# Designing a minibinder for a DUF35 domain protein

How can a small helical protein fit a surface that mixes oily side chains, charged groups and exposed backbone? Burying nonpolar surface is generally favorable, but a polar group that gives up its water needs a new partner. Our target, a DUF35 domain-containing protein from Nitrosocosmicus, poses this problem to a 63-residue binder.

Target sequence: MSLFDLILQNASYGKLVTSFCVNCNKYMWPPNYICNCCNSKTSLRKIKRVGILLEKTQSNILGREGTFGIGEFGGIRLIGTIKEDVRIGEVIRIHEIGIKNGRLDIKFTILSS

Starting binder: MSPVEYFRRALEEHGFTEDEAGRALARLLERKVKGKSPEEAFRIAEELARIFLGQMGLLRRAQ

In silico complex, binder last:
Amino acid sequence: MSLFDLILQNASYGKLVTSFCVNCNKYMWPPNYICNCCNSKTSLRKIKRVGILLEKTQSNILGREGTFGIGEFGGIRLIGTIKEDVRIGEVIRIHEIGIKNGRLDIKFTILSS
Amino acid sequence: MSPVEYFRRALEEHGFTEDEAGRALARLLERKVKGKSPEEAFRIAEELARIFLGQMGLLRRAQ
């Protein structure tokens, strides 16, 4: 079972994990068994669920338009769906974690003011 | 090879040319590379590819 298979398995339970280096105290994305800074073995740890919206874009597939964003969570960047009215720089949360077409399918939401 | 073509190729190699998230990133890439040096543009394309391919589990050795 690959590292990513373990991540998908956790995602099916609603948990998002990735490689974490205890020596460097950092998450890694993409996941890797070896830390790219110190070459220590990594462990799996839950990703921070609160982050910042860094980028926003549209899919523009006819009949299936959707708004997507890049959020930063604990130093790693992920793509997920967001509502059109969420603005760059706002605090967001990973709301849902799932699997679509063999990939992580992540939905963000704005934290209430 | 252009940065946008690099990213599009990565999607094609893994069968994701019709994926909504992949196409959204391609559009973002087109906007972000305007006015950038070729080196910066390819760095941006590689970052976006790593984000998407990492969520696809298709990571090998990036580069």

All structures and outcomes here are computed, not measured. Each candidate is made from the template, the best design so far, and compared with it. Edits always name binder residues.

## 1. L48->F

Is L48->F worth synthesizing for tighter binding? Probably not; predicted binding looks unchanged. In helix 3, leucine only grazes target I70, while the larger ring rests against it. Binder L58 and L59 also gain contacts with target F4 and L8, yet the extra packing brings no clear benefit.

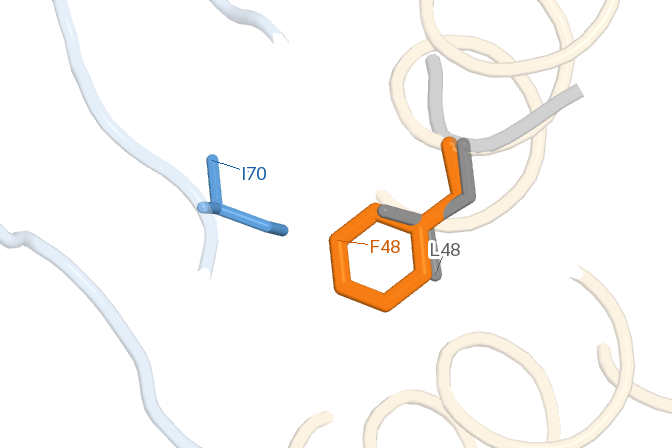
L48->F beside target I70, with the old side chain gray, the new one orange and target residues blue. Here and below, any dashes link polar atoms that lie close in one sampled model; the text goes by what most predictions agree on, which may be fewer bonds.

## 2. A21->L

Weaker or stronger: the binder with A21->L? Weaker, the prediction says. Both residues touch target F68 from helix 2, but with leucine, nearby binder residues lose their packing on target S59, I61 and F68. The extra bulk may prop the helix away.

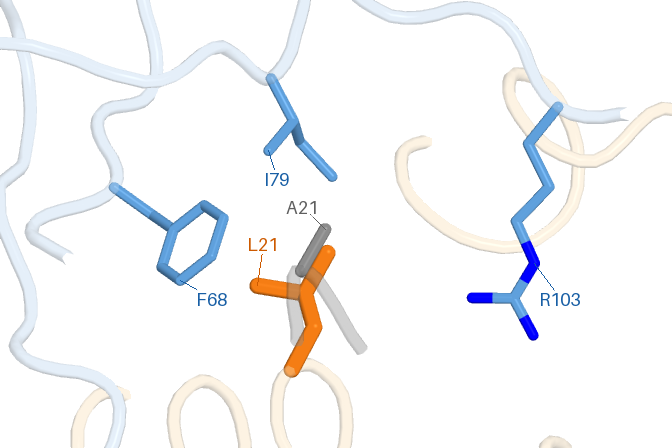
A21->L with target F68, I79 and R103.

## 3. L28->F

Is L28->F good or bad news for binding? Bad news, as modelled. Leucine in helix 2 lies against target E55, T57 and I70. Phenylalanine loses T57, and the binder's hydrogen bonds to target T57 and Q58 disappear. The rigid ring probably disturbs the helix's fit along this strand.

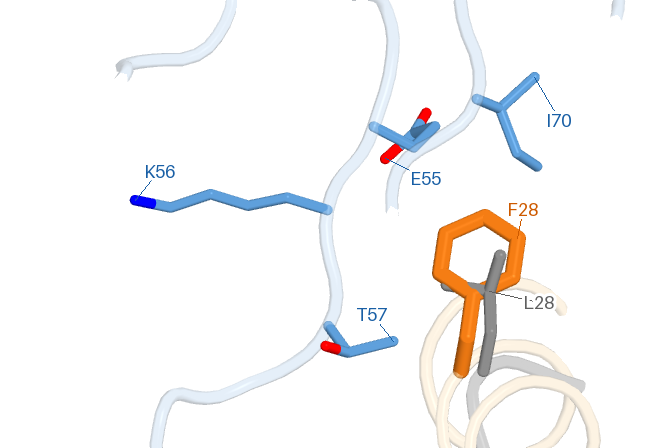
L28->F with target E55, K56, T57 and I70.

## 4. R50->K

Would R50->K be worth keeping? Not especially; computed binding barely changes. Lysine preserves the positive charge in helix 3 but only brushes target P30, where arginine packs. That contact appears dispensable.

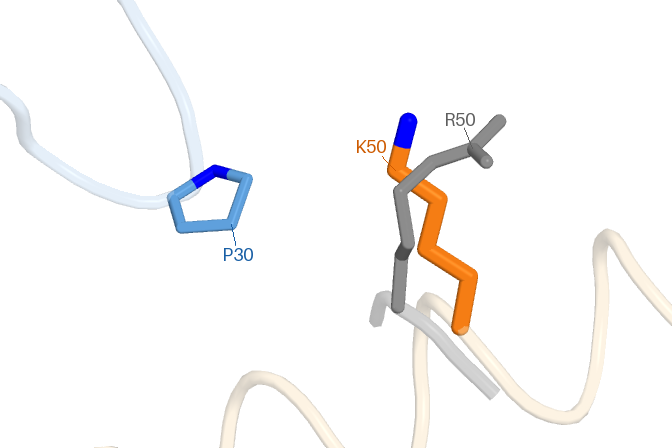
R50->K beside target P30.

## 5. L28->I + L59->P

Would L28->I + L59->P tighten or loosen the grip? Neither, by prediction. Isoleucine keeps leucine's partners, target E55, T57 and I70, while proline in the binder's tail gives up target P30. Binder A24 also loses its hydrogen bond to target T57. The two edits could be individually neutral or could offset each other.

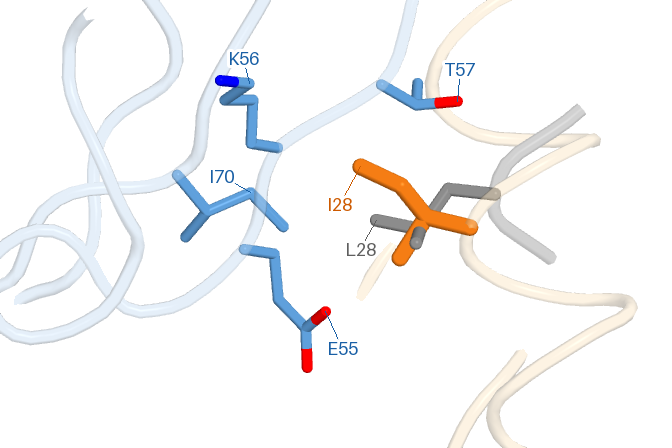
L28->I with target E55, K56, T57 and I70.

## 6. R23->L + A24->L

Does R23->L + A24->L merit synthesis? No, it is predicted to bind far worse. In the template's helix 2, R23 touches target I61, and A24 sits against target S59 and F68 with a backbone hydrogen bond to T57. The candidate has no reliably placed complex to inspect. Crowding at position 24 is plausible, but neither edit can be blamed alone.

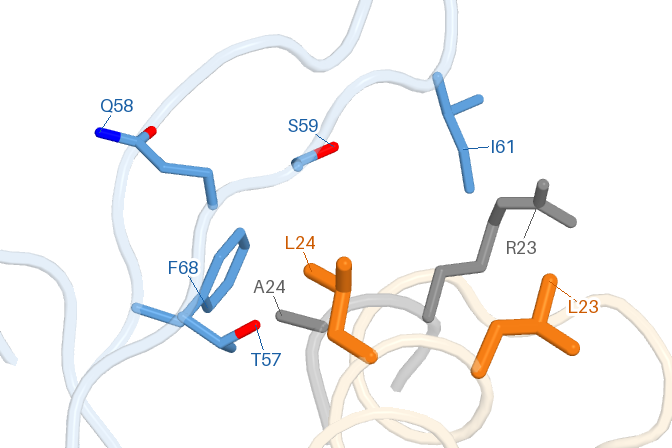
R23->L + A24->L with target T57, Q58, S59, I61 and F68.

## 7. R27->S

Is the binder weaker or stronger with R27->S? Neither, in the model. Arginine reaches from helix 2 to hydrogen-bond with target N60 and the Q58 backbone; the short serine hardly reaches either. Those bonds may gain little over bonds to water.

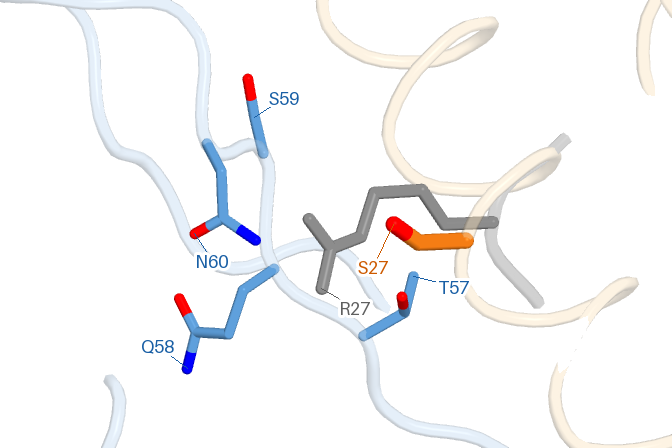
R27->S with target T57, Q58, S59 and N60.

## 8. F52->L

What news does F52->L bring for binding? Good news, by prediction, and this candidate becomes the template. Phenylalanine in helix 3 skims target R103, while leucine lightly touches both R103 and I79. Such faint contacts hardly explain the gain, though a smaller nonpolar side chain may let the helices settle better.

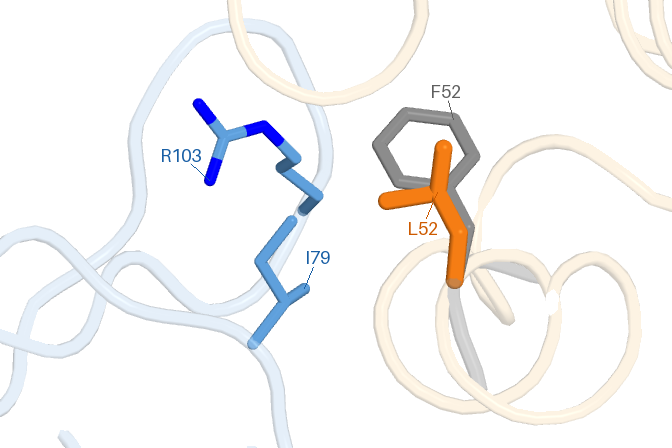
F52->L with target I79 and R103.

## 9. L59->P

If L59->P were adopted alone, would it be worth keeping? Yes, predicted binding improves, so it joins the template. Leucine in the tail now only grazes target N101 and G102, and proline has no lasting target contact. The contacts offer no explanation, but proline may usefully restrict the loop. Candidate 5 carried this edit with L28->I on an earlier template, so context may matter.

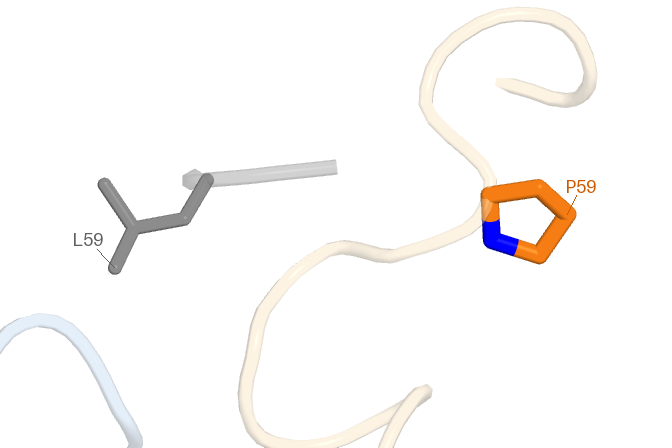
L59->P, with the old binder laid onto the new pose and no target residue near enough to draw.

## 10. A21->S

Would A21->S tighten or loosen the hold on the target? Loosen it, according to the model. Alanine in this template packs against target F68 and I79, and serine retains only F68. Binder E20 also loses its salt bridge to target K100. A hydroxyl probably suits this oily spot poorly. Together with candidate 2, this suggests position 21 should be both small and nonpolar.

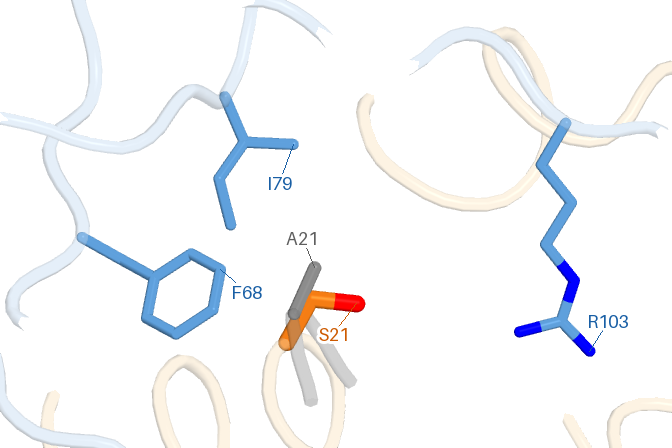
A21->S with target F68, I79 and R103.

## 11. G57->S

Is G57->S worth making for tighter binding? No, it is expected to bind worse. Glycine in the loop after helix 3 just brushes target F4. Serine adds packing on target L8 and G102 and a backbone hydrogen bond to G102, but the binder loses its E20 salt bridge to target K100 and its Q55 hydrogen bond to target L104. Glycine may allow a turn that serine distorts.

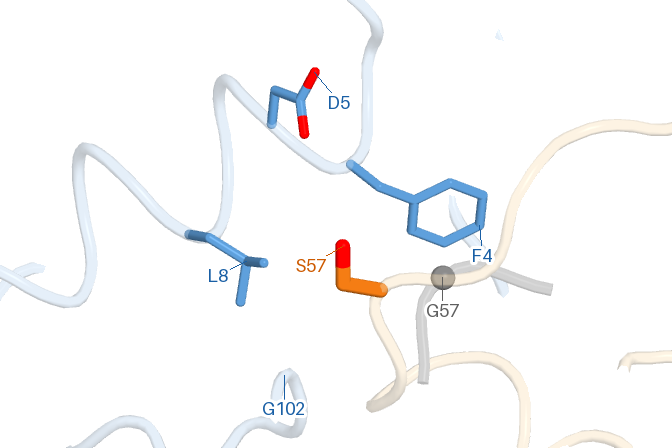
G57->S with target F4, D5, L8 and G102.

## 12. F16->Y + L25->I

Weaker or stronger with F16->Y + L25->I? Stronger, as computed, and both edits enter the template. In the loop before helix 2, the ring's light contact shifts from target N101 to R103. Isoleucine in helix 2 keeps leucine's packing on target I70 and I79. Binder L28 gains target I70, and binder L52 and Q55 gain I79, which suggests a snugger nonpolar center, although some other contacts are lost. The credit belongs to the pair.

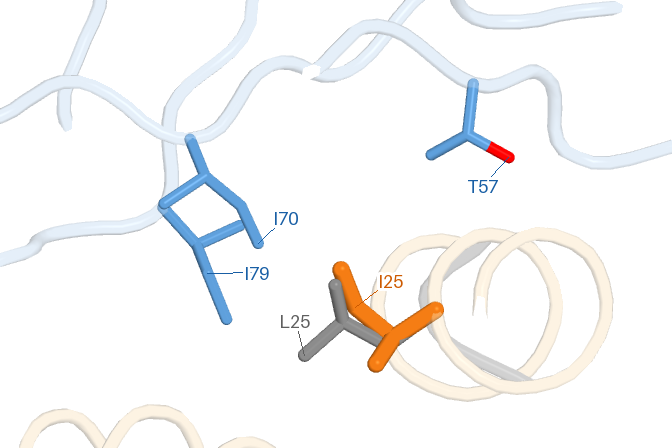
L25->I with target T57, I70 and I79.

## 13. G54->N

Is G54->N welcome or unwelcome news? Welcome, the prediction says, and the template takes it on. Glycine in helix 3 scarcely meets target W29 and P30, whereas asparagine packs against both rings, probably filling an empty space. Binder Y16 and T17 also engage target R103, while binder L28 and I51 lose some contacts.

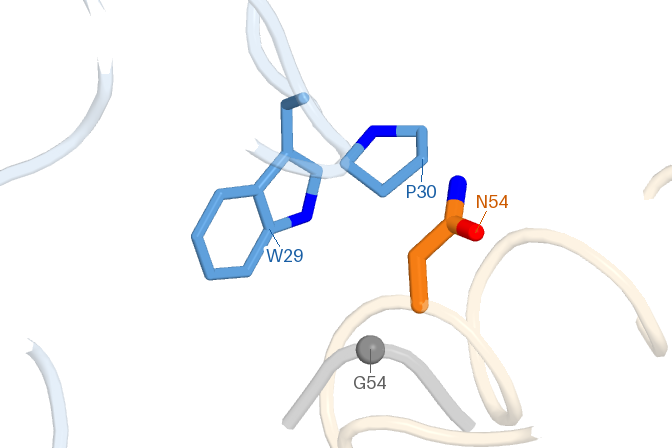
G54->N with target W29 and P30.

## 14. R23->M

Would R23->M earn a place in the template? Not really; modelled binding barely moves. Arginine in helix 2 now only skims target Q58 and S59, while the nonpolar methionine packs on target I61. Binder E20 gains a salt bridge to target R64, but binder T17 and R27 lose hydrogen bonds, so the changes may cancel.

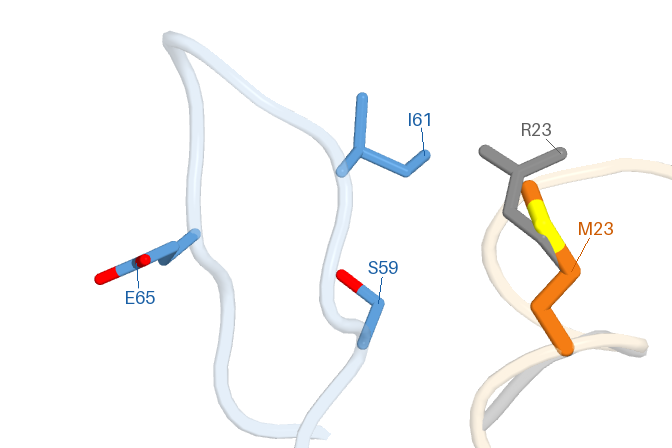
R23->M with target S59, I61 and E65.

## 15. N54->E

Would N54->E tighten or loosen the grip? Neither is expected. Glutamate packs on target W29 and P30 as asparagine does. Covering these rings seems to matter more than whether the side chain ends in an amide or a negative charge.

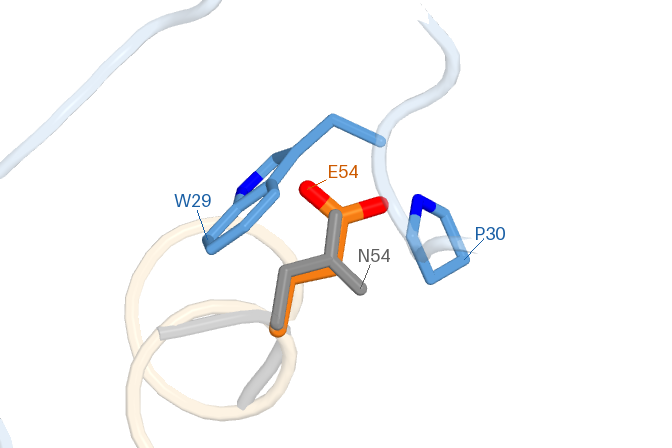
N54->E with target W29 and P30.

## 16. L52->R

Should L52->R be synthesized for tighter binding? No, predicted binding declines. Arginine preserves leucine's packing on target I79 but brings a positive charge close to target R103. Repulsion is the likely cost, and a charged group is also a poor match for this nonpolar patch.

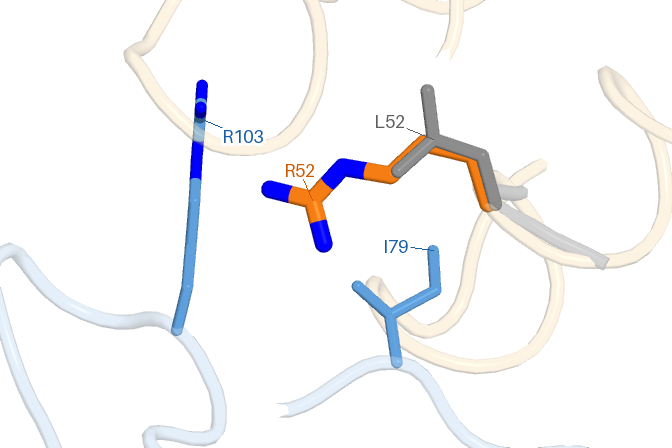
L52->R with target I79 and R103.

## What this target wants

The best design is candidate 13, carrying F16->Y + L25->I + F52->L + G54->N + L59->P. It is predicted to bind far better than the starting binder, with a confidently modelled interface.

Final binder: MSPVEYFRRALEEHGYTEDEAGRAIARLLERKVKGKSPEEAFRIAEELARILLNQMGLPRRAQ

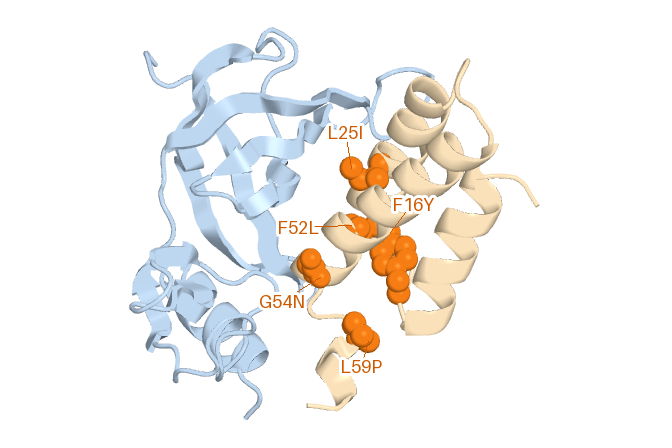
The final complex, with the target pale blue, the binder pale orange and side chains that differ from the start as orange spheres.

The predictions favor a close-fitting nonpolar center. Binder A21 and A24 lie against target F68, and binder I25, I51 and L52 cover target I79, with I25 also reaching I70. Position 21 does best with alanine, and position 52 prefers leucine to phenylalanine or arginine. Binder L28 follows target E55 and T57, where an aliphatic side chain appears to fit better than a ring. Position 54 benefits from a side chain, asparagine or glutamate, over target W29 and P30.

Polar contacts surround this center in the model. Binder Y16, T17, D19 and M56 gather around target R103, with D19 supplying the opposite charge. Binder K32 and E47 form salt bridges with target E55 and R77, and binder Q55 hydrogen-bonds to the target's I79 backbone. In the tail, the predictions favor glycine at 57 and proline at 59, while positions 23, 27, 48 and 50 tolerate the single edits tried.

They argue against bulk or a hydroxyl at 21, phenylalanine at 28, leucines at 23 and 24 together, and a positive charge at 52 beside target R103. A new contact is best judged by what happens to the rest of the interface.